# Designing an antibody Fv against a RidA family protein

The target is a RidA family protein from Pseudomonadota: MSDIQRLRSGARASQVVISGQRIETAGLVAKCTDKGITEQTSCVLEQLEQLLEEAGADKNRIIRVQIWLANMQDFEAMNQVYDAWVKEIDKPARACVGAQLATPDYLIEIQATAVVN

The starting Fv (heavy chain H:, light chain L:, each numbered sequentially; target residues take no prefix): VH: QVQLVQSGAEVRKPGASVKVSCKASGDTSSVLNISWVRQAPGQGLEWMGGIDHTNGEANYAQAFQGRVTITANESTSTAYMELSSLRSEDTAIYYCARRAILSPIFLYWGAGTLVTVSS VL: DIQMTQSPSTLSASIGDRVTITCRASEGISDDLAWYQQKPGKAPKLLIYKASRLLSGAPSRFSGSGSGTDFTLTISSLQPDDFATYYCQQYYSSPWTFGGGTKLEIK

A model of the two together, with the target as the first chain:
């Protein structure tokens, strides 16, 4: 049965899981871990867009965004990048909370749900 | 970043077969969504077929049905396209391209493989 | 098969011009249309999908519009890097078919 499809599967997780019309991403962290919150947020949002495009969707089809910040003092700086990124789309449901991330180099983690058709 | 590396140029006589390879590397090495598109000299783009990621089966444009075989080997991250009963009209650049899962848009392309069919 | 007709086949324009290229499908394809750019000796490069969605990383001067049978690609202010051949592609019904191309040349 191939009604569940996966992209970029590793030993522990897939970066994307597609079930019917619903798309779920993994929690995404920056590849640019030597940069501050502005650059890490941009890096993660670019990864998210690329994964959605590979699934056949785009950021206009996002229904939910979950954001974890390593330090909530970064909230306003992160929002400057995020607000520009969603400026021209219908806004997803969003939650943004503080959390200890997997390594101290990660300042932000984002996970998204999108739908097609 | 996704990279698709294709095998080198080929010269064949009419009636022969050719097999072109396409190796995926980079952020993903899966080849279950590789499609093949050709471009004859001075002409546009023609979709030949590809693997349907949902069921693993190859689908072919009707014009190539019976002459083309598209396969993938996930263990080597390599897709293949074999075209048989070659004609001079089959002279073209053959591209592999990685499609999106839910839509046949072609996000990443190989550099192309020139196949020349001449007597 | 759905036939895709592009016009014009060749277009001459100057840097800074606003350029519009059209694509017509032989039957309704909803908004299942993509635009590709191809430079000589290079593979095509996806610019726009779903008629109007700009691929992440593509220049913002490119935009697309249309639905049903009539579609346009617009370049708002032509740059030197934009001289190329442009192809539309429908993905409504297999086989996936491309337009004949529009070659954009410097005037």
């Amino acid at each position: 049965m191939s009604d569940i499809q996966r992209l970029r599967s590793g030993a522990r997780a897939s970066q994307v899981v597609i079930s019917g019309q619903r798309i779920e991403t993994a929690g995404l962290v920056a590849k640019c871990t030597d940069k501050g919150i502005t650059e890490q947020t941009s890096c993660v949002l670019e990864q998210l867009e690329q994964l959605l495009e590979e699934a056949g969707a785009d950021k206009n089809r996002i229904i939910r965004v979950q954001i974890w910040l390593a330090n909530m003092q970064d909230f306003e700086a992160m929002n400057q990048v995020y607000d520009a990124w969603v400026k021209e789309i219908d806004k997803p449901a969003r939650a943004c909370v503080g959390a200890q991330l997997a390594t101290p180099d990660y300042l932000i983690e984002i996970q998204a749900t999108a739908v097609v058709n | 970043q996704v990279q698709l590396v294709q095998s080198g140029a080929e010269v064949r006589k009419p009636g022969a077969s050719v097999k072109v390879s396409c190796k995926a590397s980079g952020d993903t090495s899966s080849v279950l969504n590789i499609s093949w598109v050709r471009q004859a000299p001075g002409q546009g783009l023609e979709w030949m077929g590809g693997i349907d990621h949902t069921n693993g089966e190859a689908n072919y444009a009707q014009a190539f049905q019976g002459r083309v075989t598209i396969t993938a080997n996930e263990s080597t991250s390599t897709a293949y396209m074999e075209l048989s009963s070659l004609r001079s009209e089959d002279t073209a650049i053959y591209y592999c391209a990685r499609r999106a899962i839910l839509s046949p848009i072609f996000l990443y392309w190989g550099a192309g493989t020139l196949v020349t069919v001449s007597s | 098969d759905i036939q895709m007709t592009q016009s014009p086949s060749t277009l001459s324009a100057s840097i800074g011009d606003r350029v519009t290229i059209t694509c017509r499908a032989s039957e309704g394809i909803s908004d299942d249309l993509a635009w590709y750019q191809q430079k000589p000796g290079k593979a095509p490069k996806l610019l726009i999908y779903k008629a109007s969605r700009l691929l992440s990383g593509a220049p913002s001067r490119f935009s697309g519009s249309g639905s049903g049978t009539d579609f346009t690609l617009t370049i708002s202010s032509l740059q030197p890097d934009d001289f190329a051949t442009y192809y539309c592609q429908q993905y409504y019904s297999s086989p996936w078919t491309f337009g004949g191309g529009t070659k954009l040349e410097i005037k």

All structures and shifts in binding described here are computational predictions, and none has been checked by experiment.

## The CDR-H3 loop

Problem: What do H:I101K and H:L107I, both in CDR-H3, do to the starting design?

Solution: The mutant ranks far lower, so the starting design remains the parent. H:I101 nestles among Q5, L7, I18 and A55, while H:L107 rests against E53 and E54. The mutant cannot be placed reliably, but a charged lysine plausibly suits that largely nonpolar patch poorly.

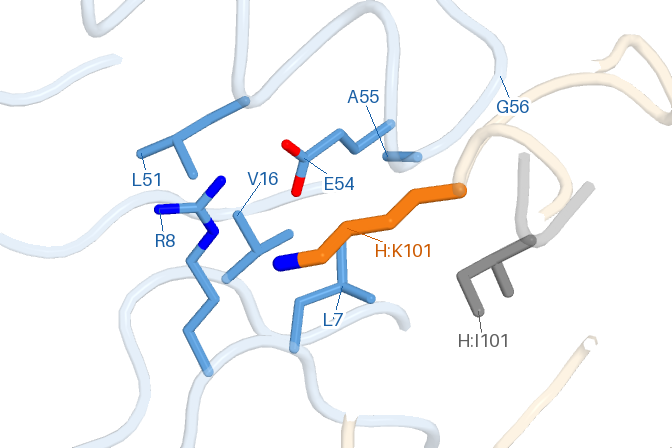
H:I101K laid onto the parent's pose near L7, E54 and A55, with the old side chain gray, the new one orange and target residues blue. Each close-up shows one of several predicted models, with close polar atoms joined by dashes; the discussion ignores those that don't recur across predictions.

Problem: How does H:I101L fare alongside H:L107R?

Solution: It scores far below the parent, with no dependable binding geometry. Leucine keeps the hydrophobicity of H:I101 but moves its branch point, and arginine puts a long, charged chain at H:107. Shape may matter at either site, though this pair cannot show which.

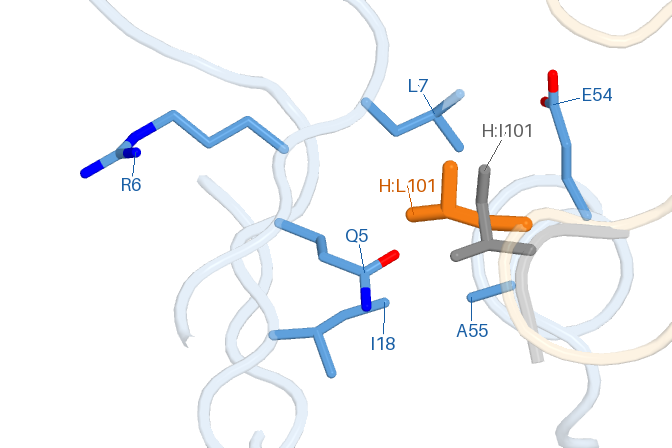
H:I101L beside Q5, L7, I18 and A55.

Problem: What about two phenylalanines, H:T28F in CDR-H1 and H:I101F?

Solution: Predicted affinity is much lower. In the parent, H:T28 leans on R8; where the new rings would sit is uncertain. Three different replacements of H:I101 have now accompanied large losses, suggesting a close fit around isoleucine, although each comes with a second change.

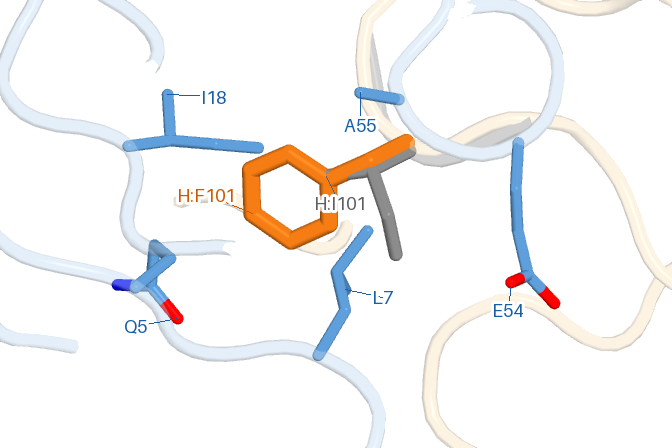
H:I101F with Q5, L7, I18 and A55.

Problem: What follows from pairing H:L102V with L:R53E in CDR-L2?

Solution: The pair is predicted to be strongly deleterious. The parent's H:L102 touches I18, A55 and V116, and L:R53 forms a salt bridge with D58. With no trustworthy model of the mutant complex, we can only infer that valine may lack the reach, or that glutamate repels D58.

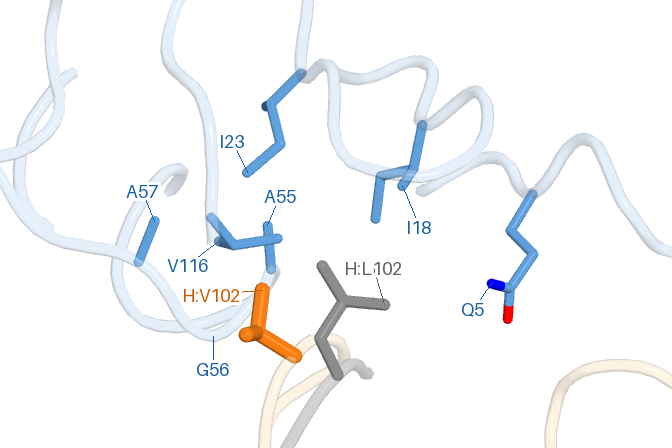
H:L102V laid onto the parent's pose, near I18, A55 and V116.

## The strand at Q5 and R6

Problem: Where do H:L32K in CDR-H1 and H:H53P in CDR-H2 leave the design?

Solution: It comes out ahead in the prediction and becomes the parent. H:L32 has no lasting target contact, whereas H:K32 hydrogen-bonds to the backbone of R6. At H:53, histidine's packing against Q5 gives way to a hydrogen bond from proline's backbone. Lysine's reach and proline's rigidity may both help engage this strand.

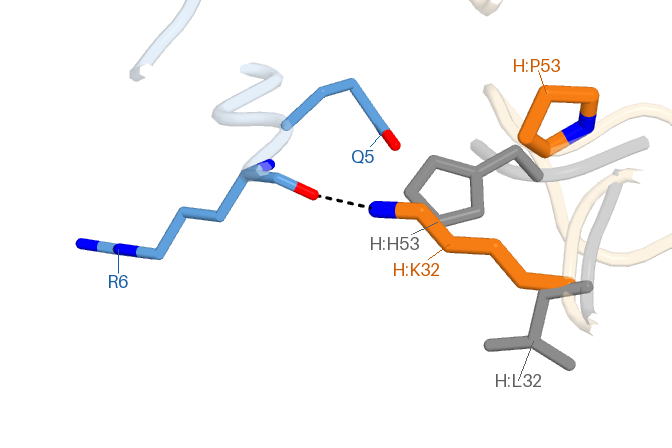
H:H53P and H:L32K next to Q5 and R6.

## The acidic helix

Problem: What happens with H:L107D and the framework change L:Y49R?

Solution: This mutant ranks far below the new parent, and its placement is unresolved. H:L107 normally lies against E53 and E54, where aspartate would meet like charges. Arginine might complement E53 and D58, but it gives up the aromatic ring that L:Y49 lays against them.

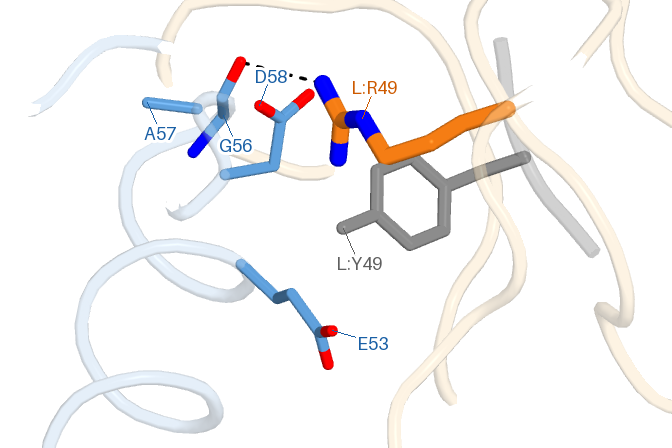
L:Y49R near E53, G56, A57 and D58.

Problem: How does H:L107R perform with L:D32S in CDR-L1?

Solution: Predicted affinity falls sharply, and no convincing complex emerges. L:D32 has no persistent contact in the parent, so suspicion falls mainly on losing H:L107. Glutamates have nonpolar stems as well as charged tips, and leucine may fit those of E53 and E54 better than arginine does.

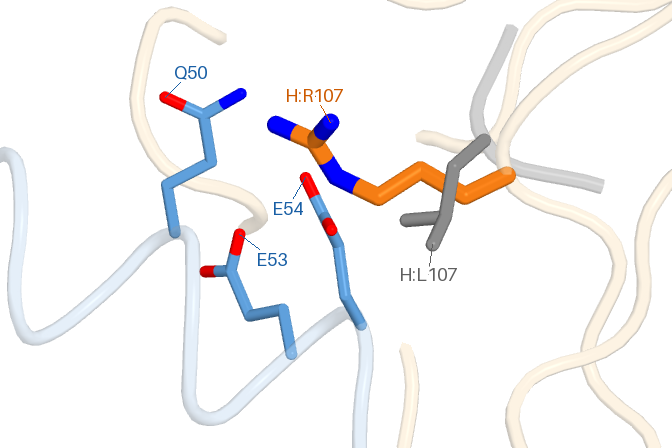
H:L107R beside Q50, E53 and E54.

Problem: What if asparagine enters twice, as H:L107N and, in CDR-L2, L:S56N?

Solution: The mutant scores far lower. The parent's L:S56 sits against E49 and hydrogen-bonds to E53 through both backbone and side chain. The new contacts are too uncertain to read, but asparagine could upset that arrangement, and it offers less nonpolar surface than H:L107.

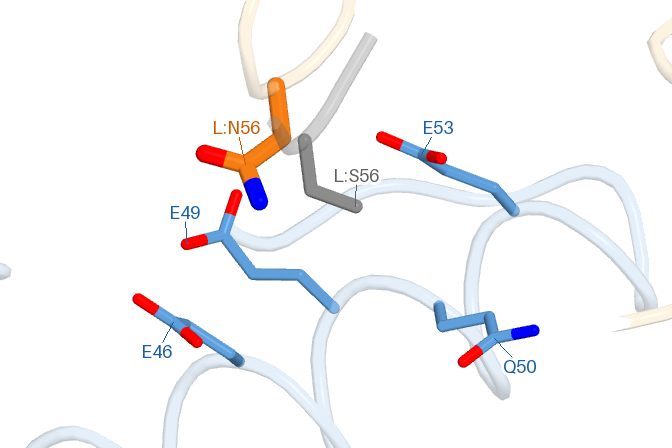
L:S56N with E46, E49, Q50 and E53.

## Around CDR-H1 and CDR-H2

Problem: What is the effect of H:S29F with P53 of the heavy chain reverted, H:P53H?

Solution: The combination is predicted to be deleterious. Neither residue at H:29 holds a target contact, and histidine trades the backbone hydrogen bond to Q5 for packing. H:T28 gains a bond to the S9 backbone, but H:L102 loses its packing with A55 and H:L107 with E53. This fits a useful role for proline without isolating it.

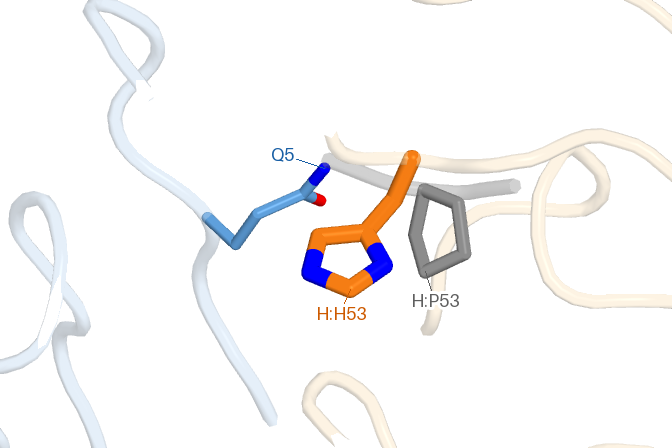
H:P53H beside Q5, with the parent laid onto the mutant's pose.

## The helix and the loop from G56 to D58

Problem: How do H:A100G and H:S103M play out in CDR-H3?

Solution: The mutant comes out behind in the prediction. Methionine settles against G56, which serine only grazes, but glycine gives up most of alanine's contact with E54. H:L102 loses both its packing and its backbone bond with A55, and the backbone bond to Q5 passes from H:P53 to H:T54. Glycine's flexibility or methionine's bulk may shift the loop.

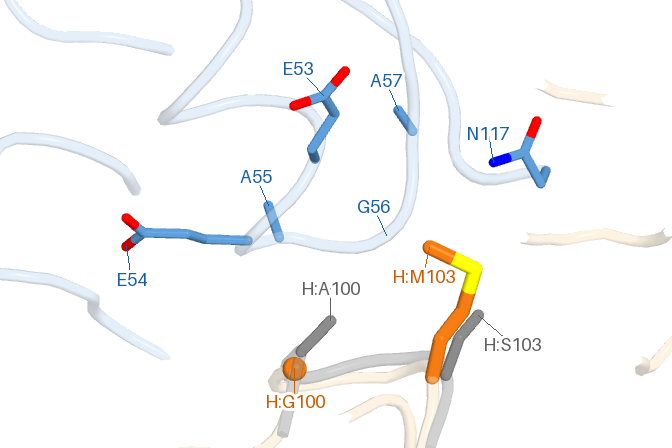
H:S103M and H:A100G near E54, A55 and G56.

Problem: What do L:R53L and L:L55M do in CDR-L2?

Solution: They are predicted to be neutral, and the parent stays. Leucine replaces the D58 salt bridge with packing, while methionine keeps the contact with E53. H:K32 gains a hydrogen bond to Q5 and L:Y49 one to the A57 backbone, as L:S56 loses touch with E49. The salt bridge seems dispensable here, perhaps because the new bonds compensate.

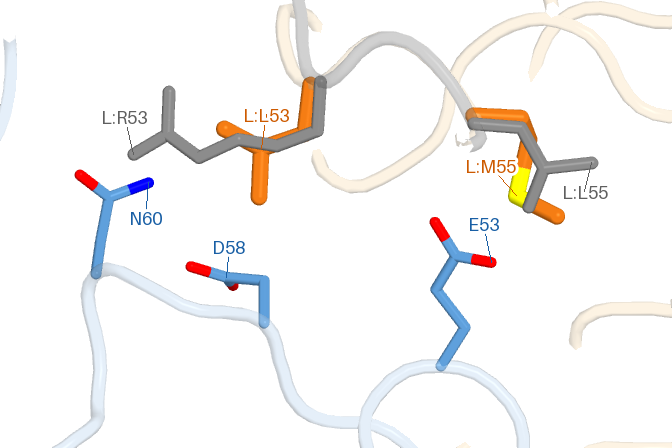
L:R53L and L:L55M with E53, D58 and N60.

Problem: What comes of two aromatic swaps, H:Y108F and L:Y49W?

Solution: The mutant ranks about level with the parent and is not kept. Lacking the hydroxyl, H:F108 loses hydrogen bonds to Q50 and E54 but still rests on E54. L:W49 covers G56, A57 and D58, where tyrosine covers E53 and D58. Ring packing may matter most at both sites, or a gain may offset a loss.

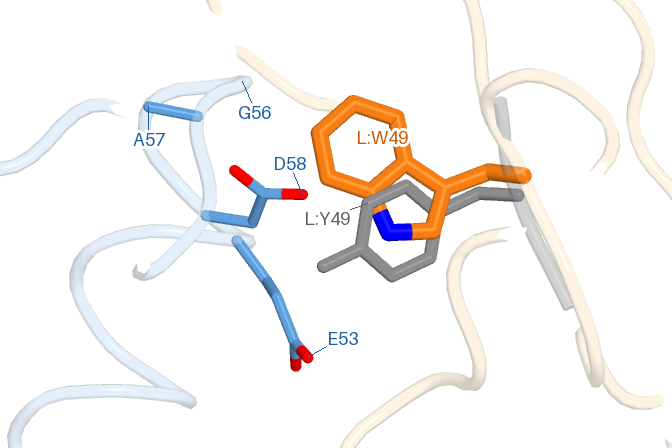
L:Y49W beside E53, G56, A57 and D58.

Problem: How does the design respond to H:D27Y in CDR-H1 together with L:S56K?

Solution: Predicted affinity is far lower. H:Y27 still touches R8 and hydrogen-bonds to K31, but aspartate's salt bridges to both are gone. L:K56 reaches E46 and forms a salt bridge with E49, while losing serine's side-chain bond to E53. H:L102 also stops packing against A55. The new charge pair apparently cannot repay these losses.

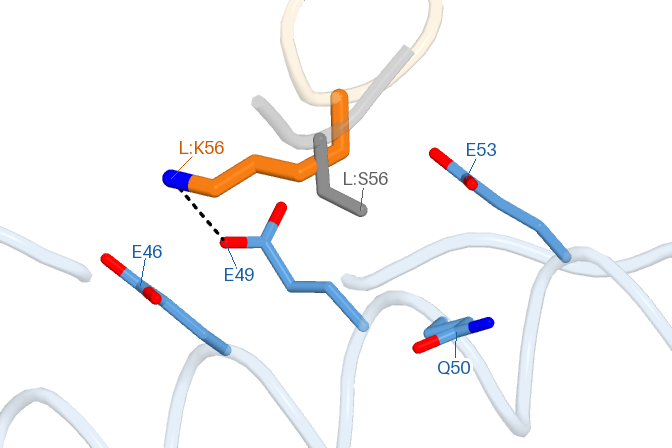
L:S56K near E46, E49, Q50 and E53.

Problem: What about the neighbouring CDR-H3 changes H:L102Y and H:S103R?

Solution: This mutant scores above the parent, and both changes are kept. H:R103 lies against G56, hydrogen-bonds to the A57 backbone and forms a salt bridge with D58, where serine merely brushes G56. H:Y102 no longer packs with A55 but retains its backbone bond there and its contacts with I18 and V116. Elsewhere, H:K32 gains a bond to Q5 and H:L107 loses contact with E53. Arginine's new interactions offer a likely explanation, though tyrosine's share cannot be separated.

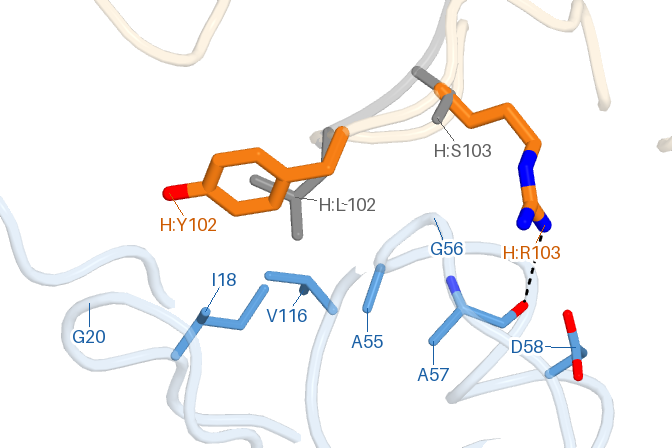
H:L102Y and H:S103R among I18, A55, G56, A57, D58 and V116.

## The whole interface

The best design carries H:L32K, H:H53P, H:L102Y and H:S103R. It ranks far higher than the start, and its interface is modelled with confidence.

Its sequence: VH: QVQLVQSGAEVRKPGASVKVSCKASGDTSSVKNISWVRQAPGQGLEWMGGIDPTNGEANYAQAFQGRVTITANESTSTAYMELSSLRSEDTAIYYCARRAIYRPIFLYWGAGTLVTVSS VL: DIQMTQSPSTLSASIGDRVTITCRASEGISDDLAWYQQKPGKAPKLLIYKASRLLSGAPSRFSGSGSGTDFTLTISSLQPDDFATYYCQQYYSSPWTFGGGTKLEIK

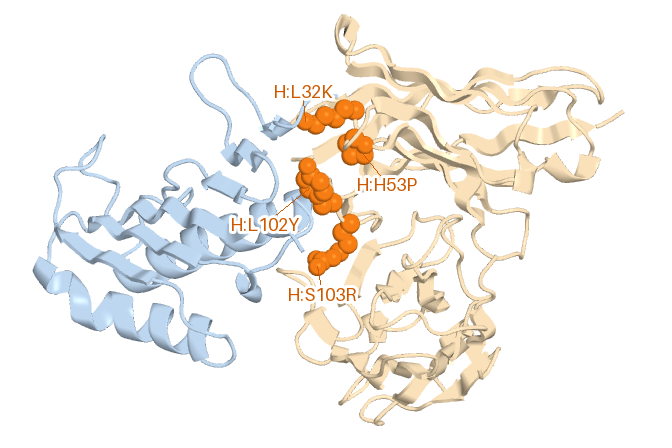
The final complex, with the target pale blue, the binder pale orange and side chains that differ from the start as orange spheres.

## What this target wants

Every mutant contains two changes, so preferences at single positions are inferences. At the centre, the predictions favor a hydrophobic CDR-H3: isoleucine at H:101 against L7 and I18, a large side chain such as tyrosine or leucine at H:102 against I18 and V116, and backbone bonds from these two positions to E54 and A55. H:A100, H:L107 and an aromatic ring at H:108 pack around E54.

Around that core, they favor well-placed polar contacts: H:D27 paired with R8, lysine at H:32 and the backbone of H:P53 along Q5 and R6, arginine at H:103 reaching D58, and a small serine at L:56 bonding to E53. There appears to be room for another aromatic at L:49 and for nonpolar alternatives at L:53 and L:55.

The predictions disfavor mutants that replace H:I101 or H:L107, put an acidic side chain beside E53, E54 or D58, or give up H:D27 and L:S56. Positive charge alone is no recipe for this acidic surface: it is favored where it adds contacts while the hydrophobic core stays in place.